# Fitting a nanobody to an aromatic patch on a lytic transglycosylase

Aromatic side chains offer broad surfaces to bury, but they are rigid, and a partner has to match their shape while satisfying the polar groups between them. That is the problem at this site on a lytic transglycosylase catalytic protein from Calditerrivibrio nitroreducens. Target strands present W52, F58 and Y60, while helices present Y70, Y71, W78 and the acidic E75.

Target sequence: MKTFFCLLLSFISSVAYPYCFDEAEKIYNVNKELLIAIAKVESNMRPDAINWNRNGTFDYGVMQINSAWYYELGEEKWHKLADPCENVKTGAMILSKCIKKYGFNWKAVDCYNKGSKASDFSSYVLKVYKQLVSSSKNKKVMDQ

Starting nanobody: EVQLVESGGGLVQAGGSLRLSCVASGITVSTRIMAWYRQPPGNERDWVATIFKDKTSYADSVKGRFTVSRDNAKNTLYLQMNSLEPEDTATYYCWDLRYRIWGQGTLVTVSS

The two are predicted to dock like this:
Amino acid sequence: MKTFFCLLLSFISSVAYPYCFDEAEKIYNVNKELLIAIAKVESNMRPDAINWNRNGTFDYGVMQINSAWYYELGEEKWHKLADPCENVKTGAMILSKCIKKYGFNWKAVDCYNKGSKASDFSSYVLKVYKQLVSSSKNKKVMDQ
Amino acid sequence: EVQLVESGGGLVQAGGSLRLSCVASGITVSTRIMAWYRQPPGNERDWVATIFKDKTSYADSVKGRFTVSRDNAKNTLYLQMNSLEPEDTATYYCWDLRYRIWGQGTLVTVSS
């Protein structure tokens, strides 16, 4: 009796923010192991990561969403990007646009970083590949 | 209607200080990604500084000399400019990223 009541209170007081890689995979039809690899390359999974660019923009959160997206997302959705789940879902949406444009290949992965200037070979692609290879379950995601 | 009104420009000697203000209406500055830009005479607009929440970034040419801040009660963005140089002579503009609007600008002239 008391143990059940304590568990309910513990659940209510506990705030855990999953990254939602499974959910993002389902919503945007993108591979979750690839999303995890990108998140590790972009921020080492840190929800509060900020990297400033020379043009006055910055990249924000787990998936390093560029501040130019503020215009399209609007104020409310942008501020939700502090939440790792919302950040990962937004990154998955961006990756899905790259995959629709270039197909499921390394150019689409580079598109996440470079947009229309994507190539099949870059230092970014090599970093993501290394993250995938470091997991034995991830070796087959992007076989050459 | 969103409006940005810059003020506080003027003539100042090299080494001097100046504080620019950008009073906003139609938006709340505390929640925005906002920036300062400047346009030197006869040149393109250059990025100066960006603010988001309590995070700021500066162009290399002004880092350590300029500080962007805001007063949420006055709905105002500030640019504190110290150790001014003649190369800082420009019209300074406030910018809101969401609406992609400019103010009318305020002229800063730094004499040698």

Numbering runs sequentially along each chain, with no antibody scheme. All structures and effects of sequence changes here are computed, not measured. Each mutant is compared with the parent sequence, the best design up to that point.

## 1. R100G

R100G is predicted to make the nanobody bind worse. In the parent, this CDR3 arginine lies against target Y71. Glycine leaves nothing to cover the ring, which may be why the mutant finds no reliable placement.

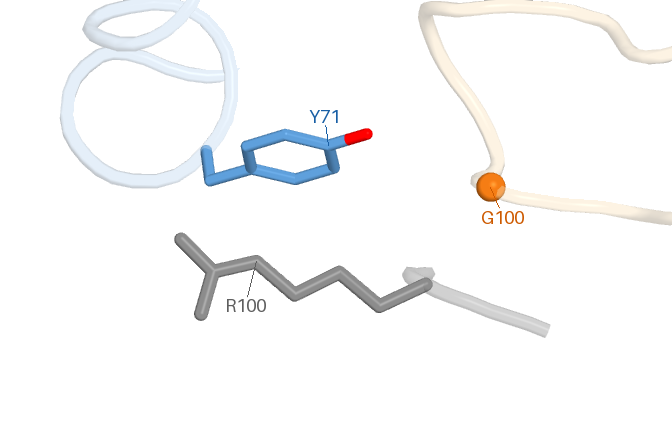
R100G beside target Y71, with the old side chain gray, the new one orange and target residues blue. Dashes in these pictures mark polar contacts in a single prediction; the text goes by what most predictions agree on, which may be fewer bonds.

## 2. R32S

Against the parent sequence, R32S likely ties on binding. The CDR1 arginine forms a salt bridge with target E75, whereas serine only grazes target Y70. The ion pair apparently adds little here, as often happens when water competes for both charges. The parent keeps R32.

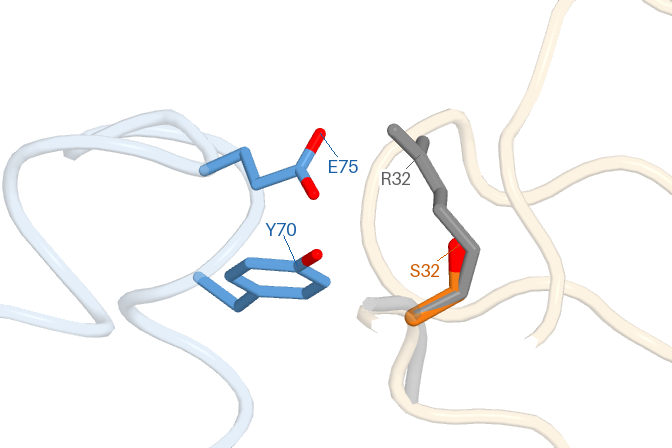
R32S with target Y70 and E75.

## 3. T56F

The nanobody with T56F should bind about as avidly as the parent. This CDR2 threonine just brushes target W52. With phenylalanine the modelled arrangement is uncertain, so the contacts cannot explain the tie. Threonine stays.

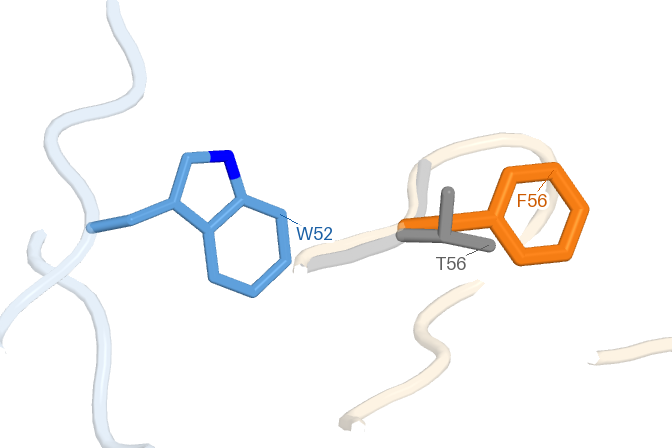
T56F near target W52.

## 4. I33L

I33L likely makes a looser binder. In CDR1, I33 nestles among target F58, Y70 and W78, and the leucine mutant has no dependable binding mode. The two residues are equal in size but branch at different carbons, suggesting that this cluster is sensitive to shape.

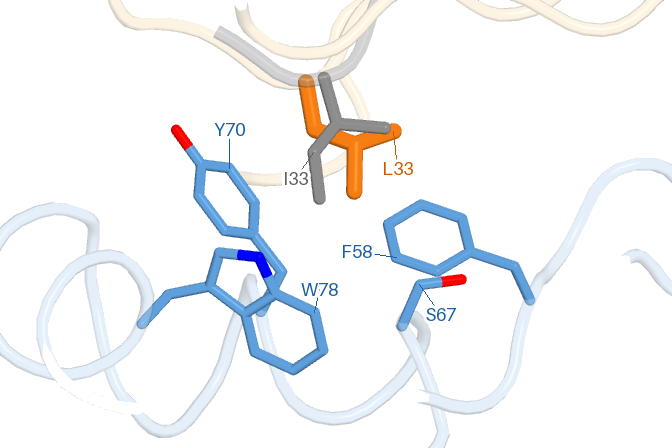
I33L with target F58, S67, Y70 and W78.

## 5. I33Y

I33Y also weakens predicted binding, and leaves the docking unresolved. Adding a ring to an aromatic cluster can be favorable, but tyrosine is probably too long for the space that isoleucine fills between target F58, Y70 and W78.

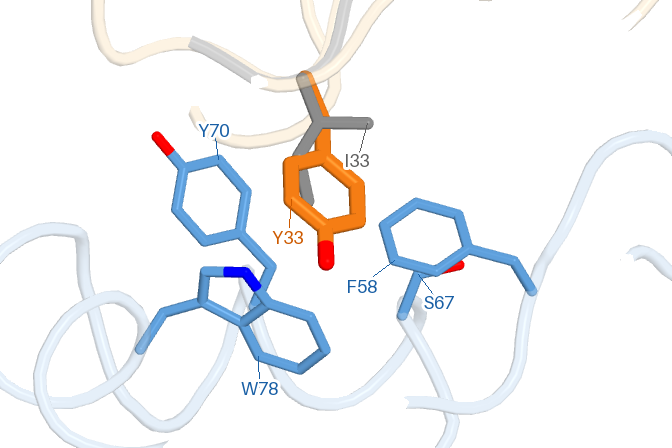
I33Y laid onto the earlier design's pose, with target F58, S67, Y70 and W78.

## 6. L97F

Against the parent, L97F likely wins on binding. The CDR3 leucine rests on target S67 and Y70. Phenylalanine keeps both and reaches target T57, so its broader, flatter face seems to cover this surface more fully. L97F enters the parent sequence.

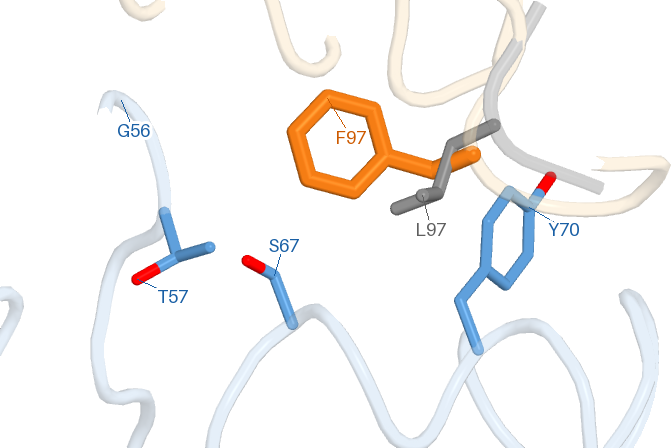
L97F with target G56, T57, S67 and Y70.

## 7. S57Y

With S57Y, the nanobody should bind far less avidly than the parent. The small CDR2 serine sits against target W52, and with tyrosine no convincing complex emerges. There may simply be no room for a ring between the binder backbone and the indole.

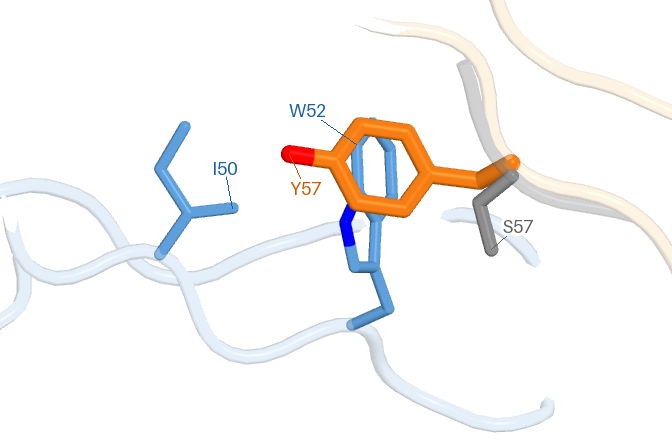
S57Y laid onto the earlier design's pose, with target I50 and W52.

## 8. F97R

F97R likely loosens binding. It trades the ring lying on target T57, S67 and Y70 for a flexible, charged chain, whose placement is unclear. Arginine can stack on tyrosine, but burying its charge among these neutral residues is presumably costly.

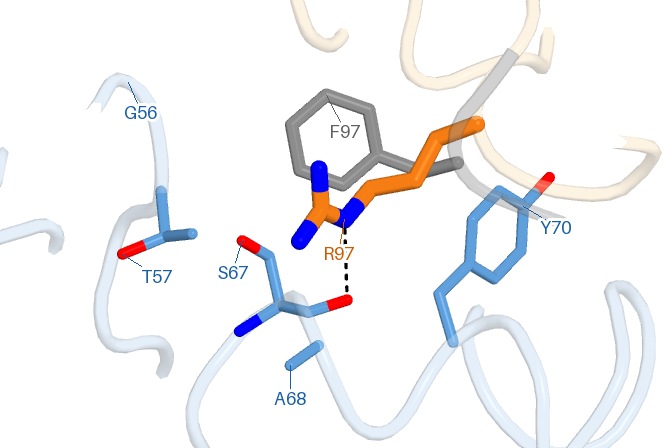
F97R with target G56, T57, S67, A68 and Y70.

## 9. R100M

R100M makes predicted binding much worse, with no trustworthy geometry for the complex. Methionine offers a long chain to replace the one against target Y71, but no guanidinium. Taken with the glycine mutant, this suggests that arginine's flat, charged, hydrogen-bonding tip matters.

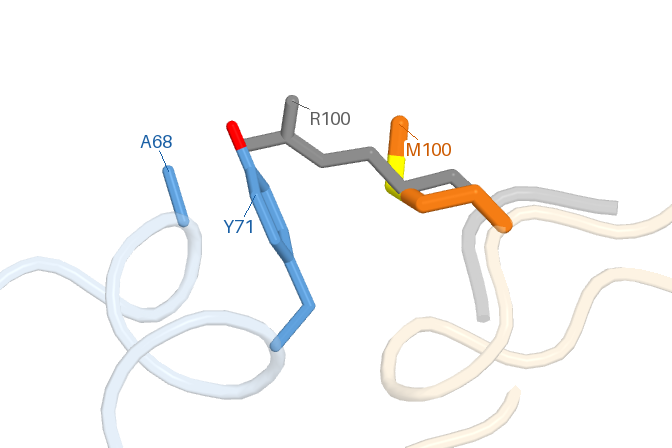
R100M with target A68 and Y71.

## 10. T50I

Against the parent, T50I likely loses on binding by a wide margin. In CDR2, T50 touches target W52 and hydrogen-bonds to the backbone of target G56. Isoleucine removes the hydroxyl and adds bulk, either of which could explain why the mutant fails to settle on the site.

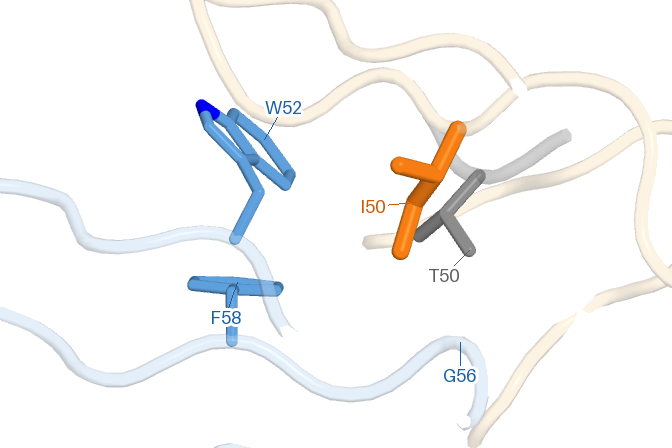
T50I with target W52, G56 and F58.

## 11. R98G

The nanobody with R98G should bind more avidly than the parent. This CDR3 arginine leans on target Y70 and G74, while glycine barely meets target Y70 and Y71. Meanwhile, binder R32 gains packing against Y70. Removing the long side chain may make room for R32, or let the loop relax. R98G joins L97F in the parent sequence.

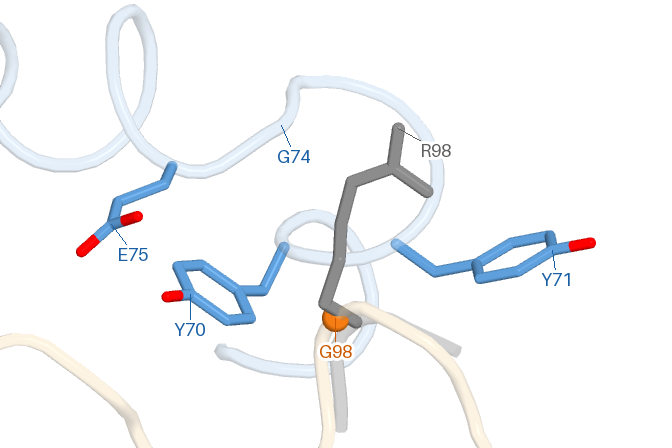
R98G with target Y70, Y71, G74 and E75.

## 12. T50V

T50V likely makes the nanobody a looser binder. Valine has nearly the shape of threonine and still contacts target W52, but the hydrogen bond to the target G56 backbone disappears. With size hardly altered, the hydroxyl is the most plausible source of the difference.

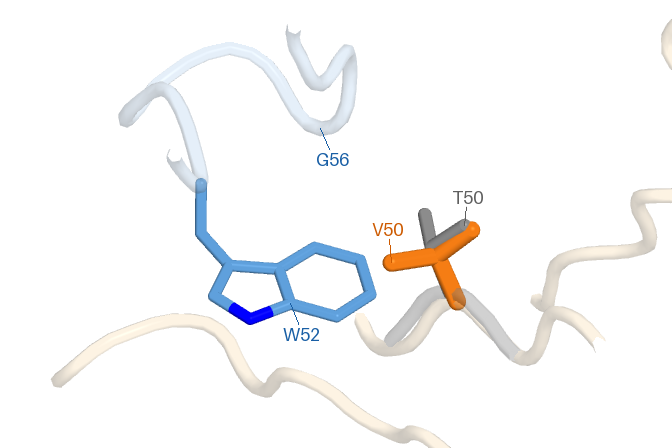
T50V with target W52 and G56.

## 13. T50D

T50D sharply reduces predicted binding, and its position on the target is poorly defined. Aspartate is polar, but it cannot donate a hydrogen bond as threonine can, and it would bring a charge up against target W52 and G56. Polarity alone seems insufficient.

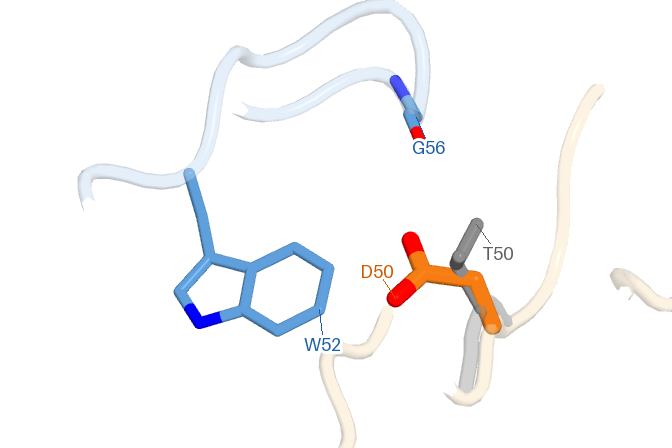
T50D laid onto the earlier design's pose, with target W52 and G56.

## 14. I33V

Against the parent, I33V likely loses on binding. Valine preserves isoleucine's branching and its contacts with target F58 and Y70, but falls short of target W78. Binder R32 also comes away from Y70. Isoleucine's extra carbon appears necessary to fill the cluster.

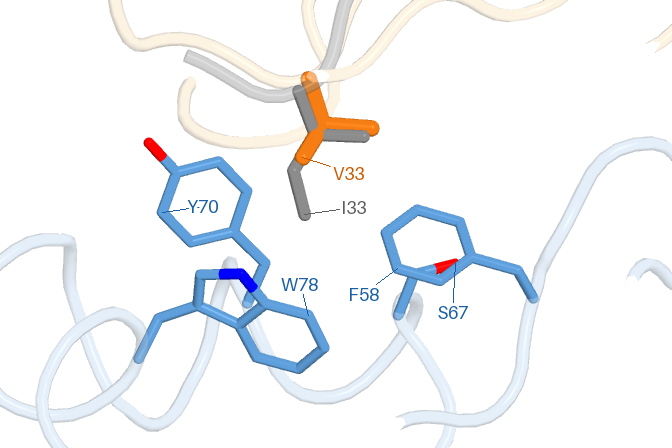
I33V with target F58, S67, Y70 and W78.

## 15. S57L

The nanobody with S57L should bind much less avidly than the parent. Replacing the serine beside target W52 again yields no credible docking. Since an aliphatic chain fares as poorly as tyrosine, crowding is a reasonable explanation.

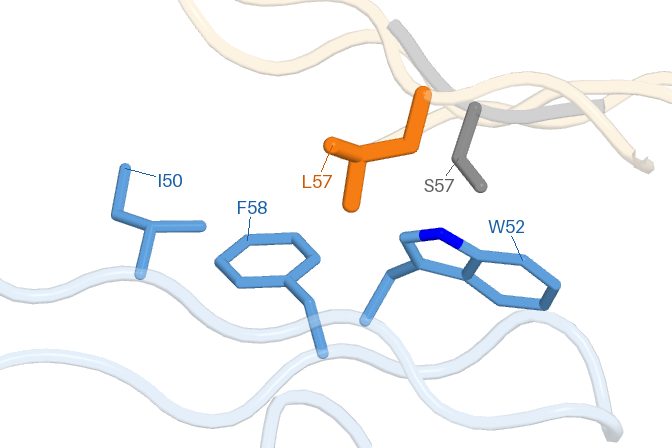
S57L with target I50, W52 and F58.

## 16. F52W

F52W likely makes a tighter binder. In CDR2, both the old phenylalanine and the new tryptophan lie against target F58, Y60 and W78. The partners are unchanged, so the gain may come from the larger indole covering them more completely. F52W is carried into the parent sequence.

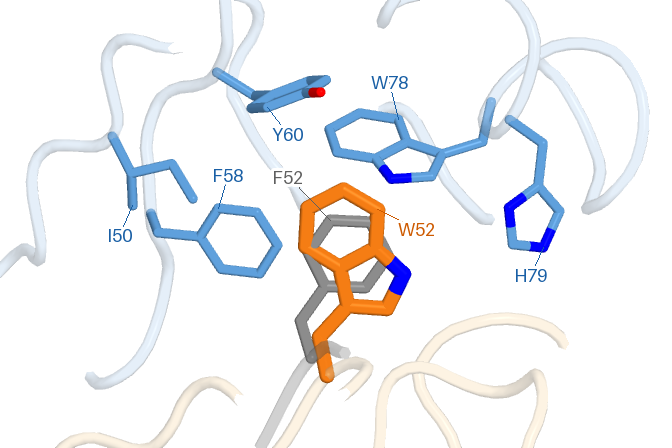
Binder change F52W with target I50, F58, Y60, W78 and H79.

## 17. S57P

S57P is predicted to make the nanobody bind worse. Proline maintains serine's contact with target W52, and binder K55 now reaches that ring too, but binder T50 loses it. Although compact, proline constrains the backbone and may shift CDR2 unfavorably. Serine stays.

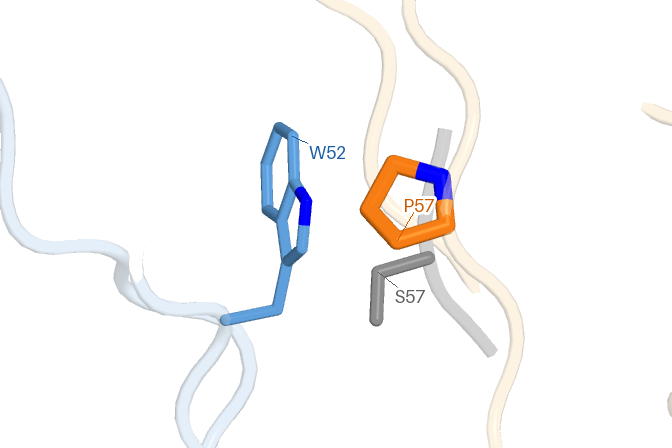
S57P against target W52.

## What this target wants from a binder

The best design carries F52W/L97F/R98G. It is predicted to bind far better than the starting nanobody, with moderate confidence in the modelled interface.

Final sequence: EVQLVESGGGLVQAGGSLRLSCVASGITVSTRIMAWYRQPPGNERDWVATIWKDKTSYADSVKGRFTVSRDNAKNTLYLQMNSLEPEDTATYYCWDFGYRIWGQGTLVTVSS

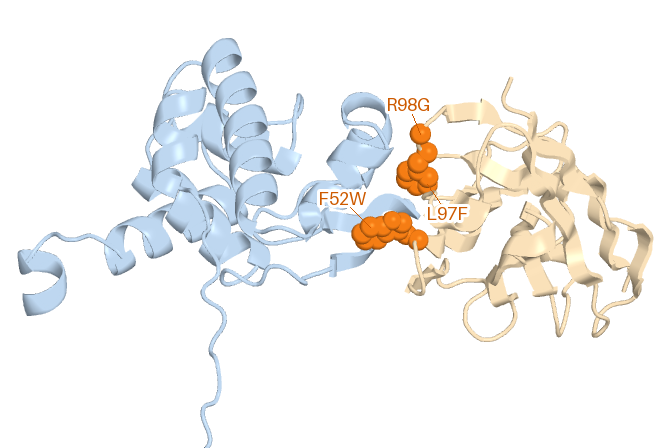
The final complex, with the target pale blue, the binder pale orange and the side chains that differ from the start as orange spheres.

The predictions favor large rings at two binder positions: tryptophan at 52, against target F58, Y60 and W78, and phenylalanine at 97, against target S67 and Y70. Position 33 favors isoleucine among target F58, Y70 and W78, with shorter, larger and differently branched replacements all doing worse.

Around target W52, the preference is for small hydroxyl-bearing binder residues: threonine at 50, bonded to the target G56 backbone, and serine at 57. In CDR3, glycine is favored over arginine at 98. Arginine is favored at 100, where in the final model it covers target Y71 and hydrogen-bonds to the target A68 backbone. The salt bridge from binder R32 to target E75 seemed dispensable, though it was tested only before R32 came to lie on Y70.

On these predictions, avoid bulk or proline at binder position 57, charge at 50 or 97, and loss of either the T50 hydroxyl or the R100 guanidinium.